Mutating an antibody Fv against SoxR

An aspartate in a loop of SoxR stands out at this site, meeting the antibody's third heavy-chain loop through its charge, its side-chain surface and its backbone. The target is the redox-sensitive transcriptional activator SoxR from Xanthomonas, possibly just one domain of it. Every structure and binding outcome here is predicted, not measured.

Target sequence: MQRELSVGEVAKRSGVAVSALHFYERKGLISSLRTAGNQRRYARDVLRRIAVIRVAQRLGVPLQQVLDAFSVLPDQRTPTRAEWARMSARWRSE

Starting Fv: VH: QVQLKQSGPGLVQPSQSLSITCTVSGFSRTDKYTHWVRQSPGKGLEWLGVISGGGTTGYNTPFTSRLSINKDNSKSQVFFKMNSLQSNDTAIYYCARPRYGSPHLLAYWGQGTLVTVSA VL: DILLTQSPVILSVSPGERVSFSCRASQSVDILLHWYQQRTNGSPRLLIKYMHILSSGIPSRFSGSGSGTDFTLSINSVESEDIADYYCQQGGGTPLTFGAGTKLELK

Here is the predicted structure of the unmutated complex.
């Protein structure tokens, strides 16, 4: 079982500032578990989600559309590489 | 599909411990948060705590001294234990799981375990 | 803790009527406000996520709106199966907190 990541570890691995992570969280694009010390902890899956968000931002996709797209993904399992790729491709064609 | 089945005793004597097991089926991932929430006439729905797929826990402050959440991933089971129960702990206790990627959204709920703490 | 205040306590309606449920947060939770339905003897059921997005399988007569601290759940034409308690829940802070609920009943 992989350990959850701190906000600093996510920032370093994803290449986005901590402030951007907090903004994404307020917009429901990523989520964390807070510990007793009020420190945010993220599942490692968050790194792929951030990568997709960054693609969407580079293409000028409104973040509300990104949230809507995430909300239709399978909720019982991790999305497949193909599912993530189709989402990104749709945005590139727009 | 996804099912959360709860077991555990319904009648508890004062000062005793409560143990509830939540067995999860229909999920294909091991990195899943499991939350515990209780519902009582006096306080309504009250979040108690959470355990991540990796075993990290977070507890609501009033319960930190007497609540322990553990898990066994090989059996898809999550264990809730609360010590020193009193009459105001009488409630329906639920386990709940979020949707993937959204640990704050309680999409799947167990059937609930009514726990009555005798006077 | 972020306090969620729901109003009214009880809504009494006839089938086919439009109803709205109010939830107010003690501080901003941005869009991190979710709605649950609980029928008698049932477990809570997720209805609306992130203020306005319907959960899977929820009929389109349900909708949500709001901003920051003031949130509304609406049913545009109440059906008998909608008789239940409705709760808001915030995900903007820890601990997670719920409103006290609004009961929907038939006249």
């Amino acid at each position: 079982m992989q350990r959850e990541l701190s906000v600093g570890e996510v920032a370093k691995r994803s290449g986005v500032a901590v402030s951007a992570l907090h903004f994404y969280e307020r917009k429901g694009l990523i989520s964390s578990l807070r510990t007793a010390g009020n420190q945010r902890r993220y599942a490692r899956d968050v790194l792929r989600r951030i990568a997709v968000i960054r693609v969407a931002q580079r293409l000028g996709v409104p973040l509300q559309q990104v949230l809507d797209a995430f909300s239709v993904l399978p909720d019982q399992r991790t999305p497949t590489r193909a599912e993530w790729a189709r989402m990104s491709a749709r945005w590139r064609s727009e | 599909q996804v099912q959360l089945k709860q077991s555990g005793p319904g009648l508890v004597q004062p000062s005793q411990s409560l143990s509830i097991t939540c067995t999860v089926s229909g999920f294909s991932r091991t990195d899943k948060y499991t939350h515990w929430v209780r519902q009582s006439p006096g306080k309504g729905l009250e979040w108690l705590g959470v355990i991540s797929g990796g075993g990290t826990t977070g507890y609501n402050t009033p319960f930190t001294s007497r609540l322990s959440i553990n898990k066994d991933n090989s059996k898809s089971q999550v264990f809730f234990k609360m010590n020193s129960l009193q009459s105001n702990d009488t409630a329906i206790y639920y386990c709940a799981r979020p949707r993937y990627g959204s640990p704050h959204l309680l999409a799947y709920w167990g059937q609930g375990t009514l726990v009555t703490v005798s006077a | 803790d972020i306090l969620l205040t729901q109003s009214p306590v009880i809504l009494s309606v006839s089938p086919g009527e439009r109803v709205s449920f109010s939830c107010r947060a003690s501080q901003s939770v941005d869009i991190l406000l979710h709605w649950y339905q609980q029928r008698t003897n049932g477990s809570p059921r997720l209805l609306i996520k992130y203020m306005h997005i319907l959960s899977s399988g929820i009929p389109s007569r349900f909708s949500g709106s709001g901003s920051g601290t003031d949130f509304t759940l609406s049913i545009n034409s109440v059906e008998s199966e909608d008789i239940a308690d409705y709760y808001c829940q915030q995900g903007g802070g820890t601990p997670l907190t719920f409103g006290a609920g609004t009961k929907l009943e038939l006249k």

H: and L: mark the binder's heavy and light chains, numbered sequentially rather than by an antibody scheme. Residues without a prefix belong to the target, including that aspartate, Asp75. Each variant is built on the running best and compared with it.

Variant 1. The mutations are H:tyrosine 100 to asparagine, L:aspartate 30 to tyrosine and L:leucine 32 to glutamine. H:Tyr100, in CDR-H3, hydrogen-bonds to Asp45, pairs backbones with Asp75 and lies against Arg77, Thr78 and Pro79. In CDR-L1, L:Asp30 forms a salt bridge with Lys27, and L:Leu32 grazes Glu25, Arg26 and Gly28. Predicted binding is reduced, and no reliable pose emerges. Losing both a broad ring and a charge pair is a plausible cause.

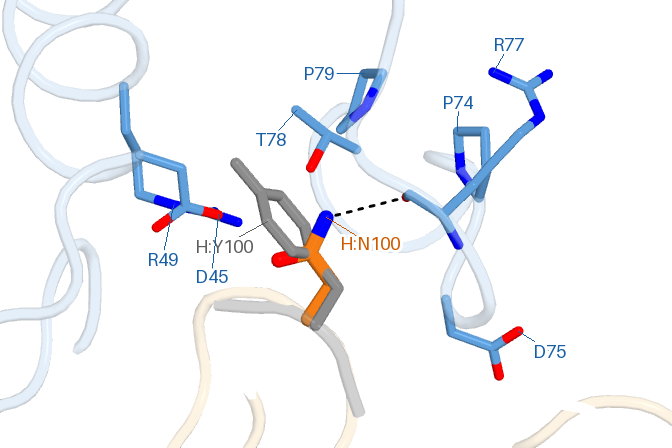
H:Tyr100 to asparagine near Asp45, Asp75 and Pro79, with the old side chain gray, the new one orange and target residues blue. Dashes in these pictures mark polar contacts in a single prediction; the description keeps to bonds found in a majority of the models.

Variant 2. H:arginine 29 goes to lysine and L:lysine 49 to glutamate. The first, in CDR-H1, has no lasting target contact; the second, in the framework, hydrogen-bonds to the Ser71 backbone. The variant comes out behind in the prediction, with its placement uncertain. Glutamate cannot donate that bond and may be unwelcome near the acidic Asp75.

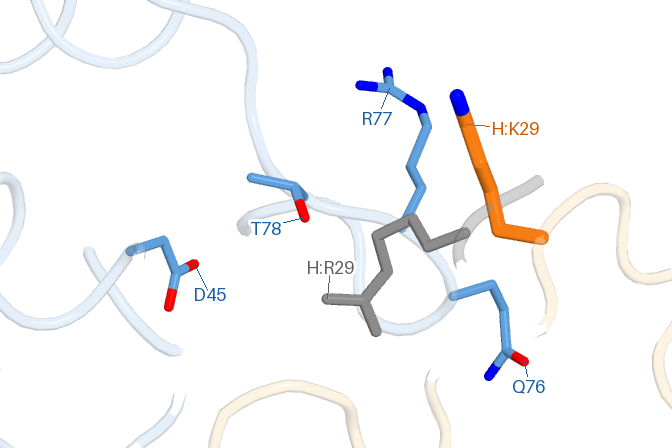
H:Arg29 to lysine, shown with Asp45, Gln76, Arg77 and Thr78.

Variant 3. This variant changes H:glycine 55 to arginine, at a CDR-H2 position clear of the target, and L:isoleucine 31 to threonine, where the isoleucine rests on Lys27. The modelled interface deteriorates. Both new side chains only skim the target, while L:Tyr50 leaves Gly28 and L:His52 loses its hydrogen bond to Gln64. A smaller, more polar residue at L:31 may support this patch less well.

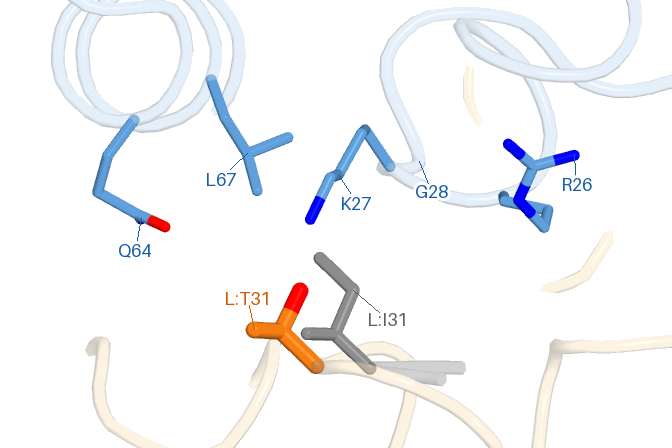
L:Ile31 to threonine beside Arg26, Lys27, Gly28 and Leu67.

Variant 4. The mutations are H:phenylalanine 27 to methionine, H:tyrosine 33 to phenylalanine and H:tyrosine 100 to aspartate. H:Phe27 brushes Gln76, H:Tyr33 sits on Leu33, and H:Tyr100 spans Asp45 and the Asp75 loop. The result is a large predicted loss, with no dependable pose. A carboxylate between two target aspartates is the likeliest problem, though it is not tested alone.

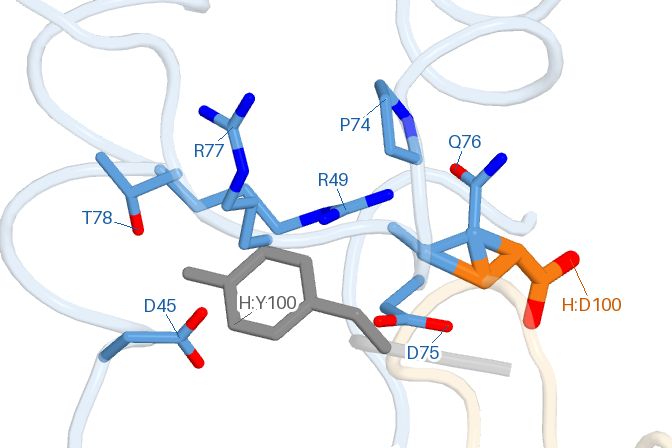
H:Tyr100 to aspartate among Asp45, Arg49, Asp75 and Thr78.

Variant 5. H:threonine 30 becomes leucine, alongside H:glycine 101 to serine and H:serine 102 to threonine. H:Thr30 has no stable contact, and the other two lightly touch Ser31, with H:Gly101 also near Arg49. Predicted binding is essentially unchanged, so the mutations are not kept. H:Ser101 gains a hydrogen bond to Asp45, perhaps offset by lost packing of H:Tyr100 on Pro79 and H:Ser52 on Glu4.

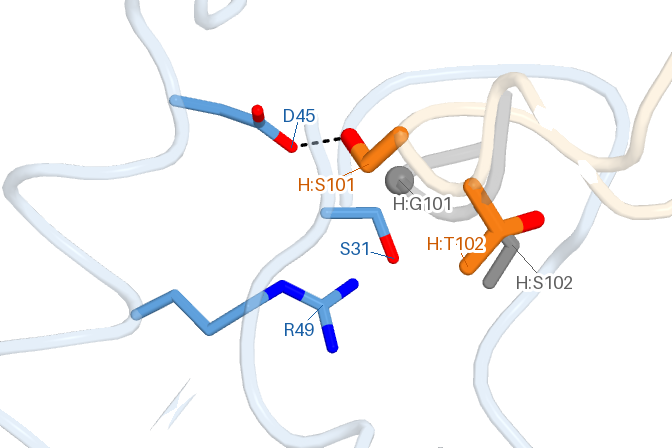
H:Gly101 to serine and H:Ser102 to threonine, with Ser31, Asp45 and Arg49.

Variant 6. The changes are H:serine 52 to isoleucine, H:glycine 53 to isoleucine and H:histidine 104 to threonine. H:Ser52 hydrogen-bonds to Glu4, H:Gly53 skims it, and H:His104 bonds to the Ser32 backbone. The prediction puts this variant behind. H:Ile52 still packs on Glu4, but both hydrogen bonds go, as does the one from the H:Gly54 backbone to Glu4. New packing on Leu33 and Ala43 apparently cannot repay stripping a carboxylate of its donors.

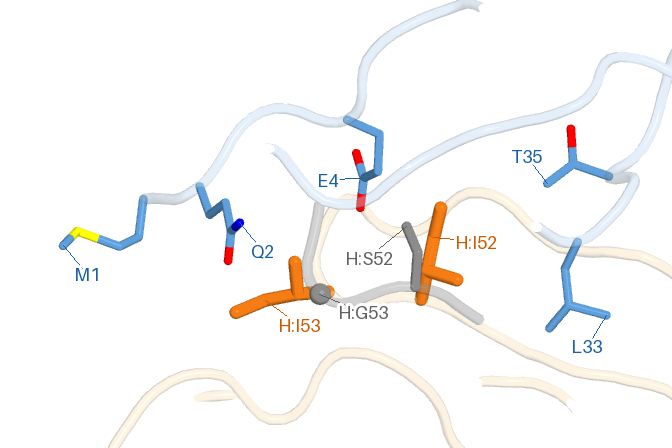
H:Ser52 and H:Gly53 to isoleucine, near Gln2, Glu4 and Leu33.

Variant 7. Here the mutations are H:tyrosine 108 to asparagine, L:aspartate 30 to serine and L:tyrosine 50 to serine. H:Tyr108 bonds to Asp75, L:Asp30 pairs with Lys27, and L:Tyr50 covers Gly28 and Leu67. Predicted binding falls, and the model settles on no clear pose. Short polar side chains probably cannot replace the reach of the rings or the charge.

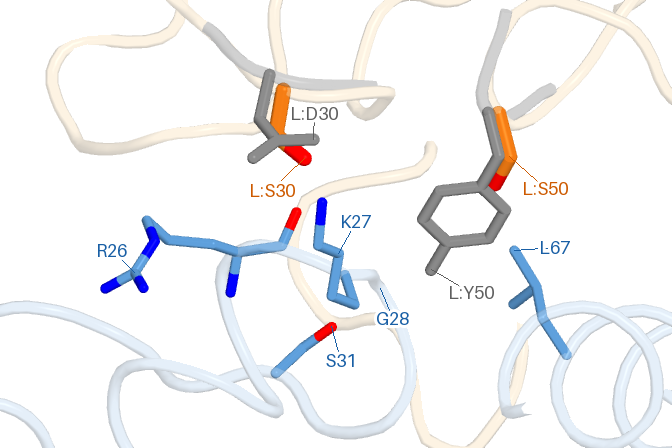
L:Tyr50 and L:Asp30 to serine, laid onto the earlier design's pose beside Arg26, Lys27, Gly28 and Leu67.

Variant 8. This variant combines H:arginine 29 to valine, H:arginine 99 to proline and L:serine 56 to lysine. Only H:Arg99 has firm contacts, forming a salt bridge with Asp75 and bonding to the Ser71 and Leu73 backbones. The variant comes out ahead in the prediction and becomes the running best. H:Val29 packs on Arg77, H:Pro99 packs on Asp75, and L:Lys56 takes over the salt bridge from CDR-L2. L:Lys49 releases Ser71. Proline may stiffen CDR-H3 while lysine supplies the charge, but the contributions cannot be separated.

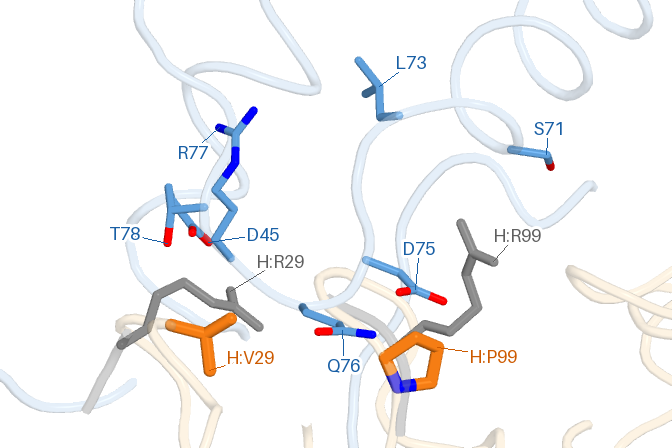
H:Arg99 to proline and H:Arg29 to valine, with Ser71, Leu73, Asp75 and Arg77.

Variant 9. In CDR-H3, H:serine 102 goes to glutamine and H:proline 103 to threonine. The serine grazes Ser31, and the proline lies on Ser31, Ser32 and Leu33. The modelled interface improves, and both mutations carry forward. H:Gln102 stays peripheral, while H:Thr103 hydrogen-bonds to Ser31 through both side chain and backbone. Its hydroxyl and free amide, which proline lacks, seem to suit this polar loop, even though the L:Lys56 salt bridge drops out.

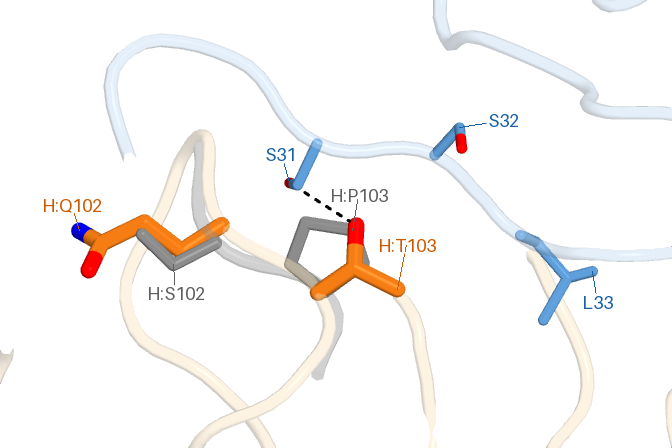
H:Pro103 to threonine and H:Ser102 to glutamine beside Ser31, Ser32 and Leu33.

Variant 10. The mutations are L:aspartate 30 to glutamate and L:threonine 94 to aspartate. L:Asp30 pairs with Lys27, and L:Thr94, in CDR-L3, just reaches Arg34. The prediction comes out about level, and the running best stays. L:Glu30 bridges to Arg26 as well as Lys27, L:Asp94 pairs with Arg34, and L:Lys56 regains Asp75. However, H:Thr103 loses its bonds to Ser31, and exposed salt bridges may add little in competition with water.

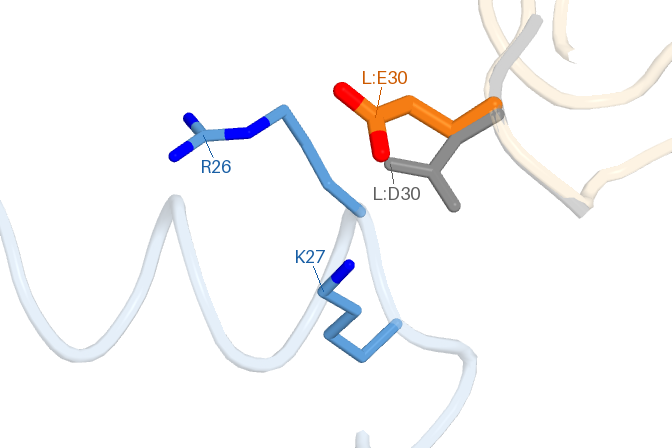
L:Asp30 to glutamate, facing Arg26 and Lys27.

Variant 11. H:glycine 101 changes to threonine, H:histidine 104 to lysine and L:isoleucine 31 to valine. The glycine skims Ser31 and Arg49, the histidine bonds to the Ser32 backbone, and the isoleucine rests on Lys27. This gives a predicted loss. H:Thr101 bonds to Arg49, H:Lys104 pairs with Glu25, and L:Val31 keeps Lys27. H:Thr101 also takes over the Pro79 contact from H:Tyr100, which might unsettle CDR-H3, but the contacts do not clearly explain the outcome.

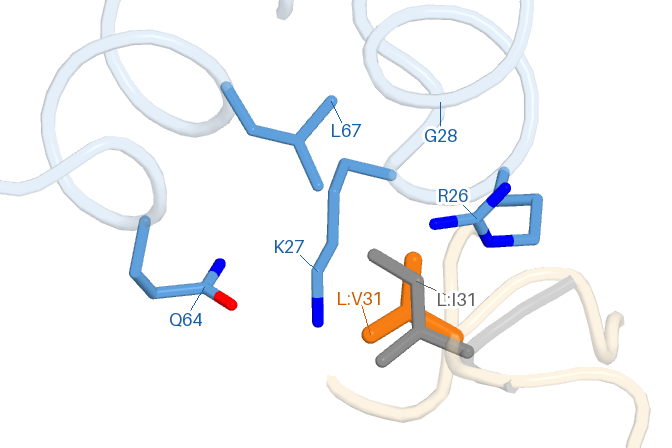
L:Ile31 to valine, shown with Arg26, Lys27, Gly28 and Leu67.

Variant 12. The mutations are H:tyrosine 33 to tryptophan, H:glycine 53 to serine and L:leucine 32 to tyrosine. The old residues respectively pack on Leu33, brush Glu4 and pack on Arg26. Predicted binding is sharply reduced. H:Trp33 spreads over Glu4, Leu33, Thr35 and Arg41, H:Ser53 bonds to Glu4, and L:Tyr32 reaches Glu25. The pose shifts, however, and H:Thr56 loses Glu4 and Leu33. The larger rings may be pushing the Fv out of its fit.

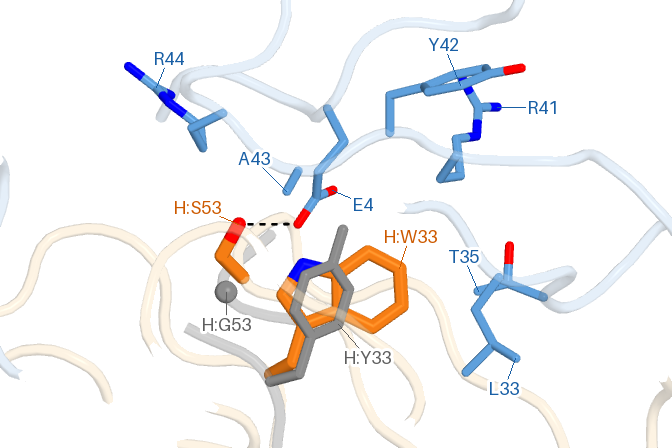
H:Tyr33 to tryptophan and H:Gly53 to serine among Glu4, Leu33, Thr35 and Arg41.

Variant 13. This variant makes H:glycine 53 to serine, H:tyrosine 108 to phenylalanine and L:lysine 49 to serine. H:Tyr108 now hydrogen-bonds to Asp75 and Gln76, while H:Gly53 and L:Lys49 only graze Glu4 and Ser71. Predicted binding holds steady, and nothing is carried forward. H:Phe108 packs on Asp75, neither serine makes a lasting contact, and H:Ser28 pairs backbones with Gln76. The H:Tyr108 hydroxyl looks dispensable, and H:Ser53 seems an unlikely cause of the loss in variant 12.

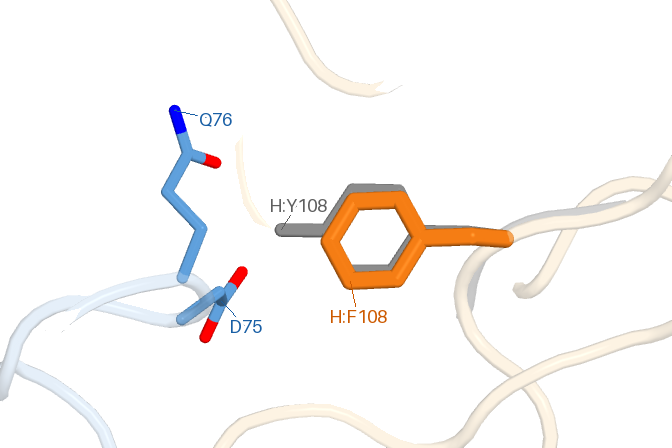
H:Tyr108 to phenylalanine beside Asp75 and Gln76.

Variant 14. The changes are H:threonine 56 to valine, L:histidine 52 to phenylalanine and L:threonine 94 to aspartate. H:Thr56 bonds to Glu4 and touches Leu33, L:His52 bonds to Gln64, and L:Thr94 skims Arg34. A predicted gain makes this the running best. H:Val56 packs on Glu4 and Leu33, L:Phe52 lies on Gln64, and L:Asp94 forms a salt bridge with Arg34. H:Ser28 pairs backbones with Gln76 and Thr78, though CDR-H3 gives up some hydrogen bonds. Since L:Asp94 also appears in the neutral variant 10, the added nonpolar packing may matter more.

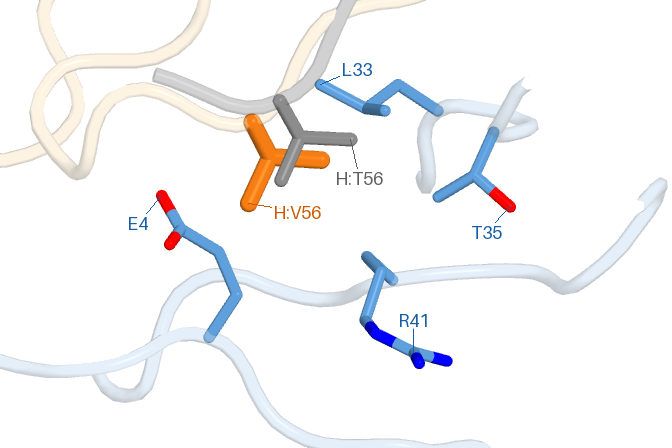
H:Thr56 to valine, with Glu4, Leu33, Thr35 and Arg41.

Variant 15. H:glycine 26 goes to isoleucine, H:serine 28 to arginine and L:leucine 32 to phenylalanine. H:Gly26 brushes Gln76, H:Ser28 pairs backbones with Gln76 and Thr78, and L:Leu32 packs on Arg26. The variant comes out far behind in the prediction and has no trustworthy pose. Added bulk may disturb the close approach of CDR-H1, and a ring at L:32 again accompanies a large loss.

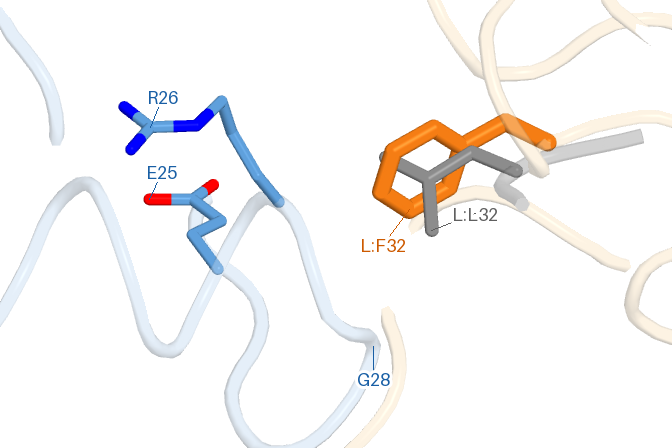
L:Leu32 to phenylalanine near Glu25, Arg26 and Gly28.

Variant 16. The mutations are H:glycine 26 to valine, H:tyrosine 33 to isoleucine and H:valine 50 to isoleucine. The glycine grazes Gln76, and the other two share Leu33. The modelled interface deteriorates. H:Ile50 keeps Leu33, but H:Ile33 no longer reaches it, H:Ser28 loses its backbone pairing, and H:Thr30 loses a bond to Asp45. Valine may resist a loop shape that glycine allows, adding to the cost of the missing ring.

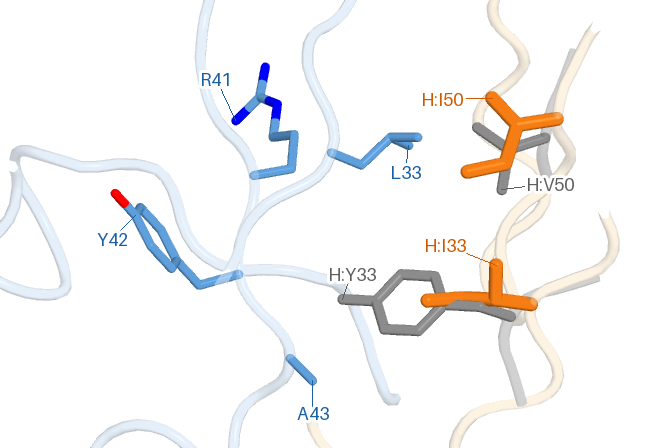
H:Tyr33 and H:Val50 to isoleucine, with Leu33, Arg41 and Ala43.

Variant 17. This variant changes H:tyrosine 100 to arginine, L:leucine 32 to serine and L:phenylalanine 52 to tyrosine. H:Tyr100 engages Asp45, Asp75, Thr78 and Pro79, L:Leu32 packs on Arg26, and L:Phe52 on Gln64. Predicted binding is reduced. H:Arg100 forms a salt bridge with Asp45 and bonds to Arg77 and Thr78, and L:Tyr52 bonds to Asp68. Yet Pro79 is uncovered, L:Ser32 hardly reaches Arg26, and H:Val29 leaves Gln76 and Arg77. The lost packing probably outweighs the new polar contacts.

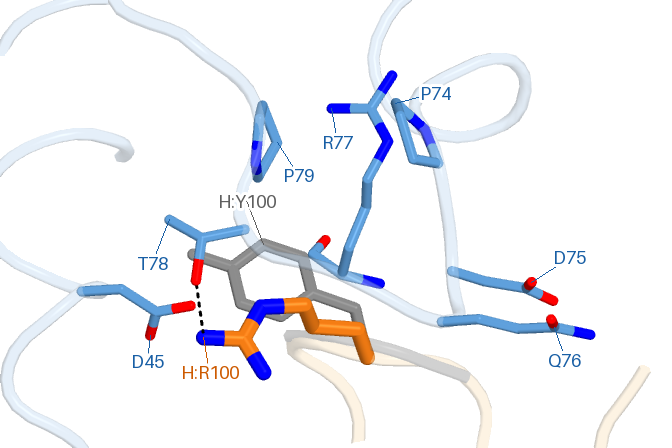
H:Tyr100 to arginine among Asp45, Asp75, Arg77, Thr78 and Pro79.

The best design overall is variant 14, which includes the mutations of variants 8 and 9. It comes out far ahead of the start in the prediction, with a confidently modelled interface.

Final Fv: VH: QVQLKQSGPGLVQPSQSLSITCTVSGFSVTDKYTHWVRQSPGKGLEWLGVISGGGVTGYNTPFTSRLSINKDNSKSQVFFKMNSLQSNDTAIYYCARPPYGQTHLLAYWGQGTLVTVSA VL: DILLTQSPVILSVSPGERVSFSCRASQSVDILLHWYQQRTNGSPRLLIKYMFILSKGIPSRFSGSGSGTDFTLSINSVESEDIADYYCQQGGGDPLTFGAGTKLELK

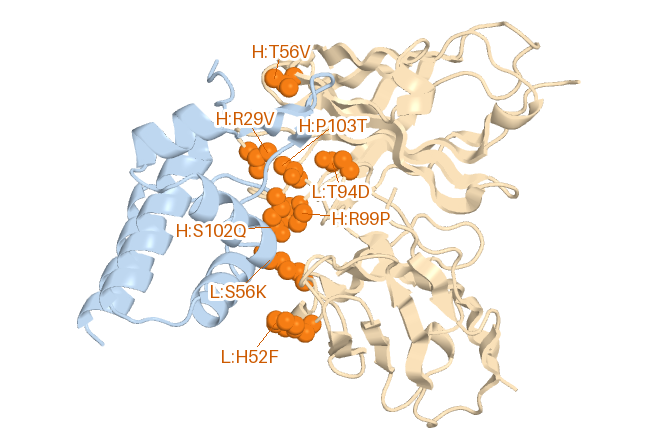
The final complex, with the target pale blue, the binder pale orange and the side chains that differ from the start as orange spheres.

The predictions favor a binder that wraps the loop from Asp75 to Pro79. That means tyrosine at H:100, also bonding to Asp45, a ring at H:108, proline at H:99, lysine at L:56, and backbone pairing from H:Ser28 with H:Val29 packed alongside. Leu33 is best covered by H:Tyr33, H:Val50 and H:Val56. Glu4 calls for small donors at H:52 and H:54, and Ser31 and Ser32 suit the polar H:Thr103 and H:His104. On the light chain, the models favor acids at L:30 and L:94 facing Lys27 and Arg34, aliphatic packing from L:Ile31 and L:Leu32, and L:Tyr50, L:Phe52 and L:Ile53 along the helix bearing Gln64 and Leu67.

Because the mutations come in groups, the warnings are inferences. The predictions disfavor replacing H:Tyr100, H:Tyr33 or L:Leu32, especially with an acid at H:100 or a ring at L:32. They also disfavor bulk at H:26 and H:28, removing the charge at L:30, and trading snug packing for extra salt bridges.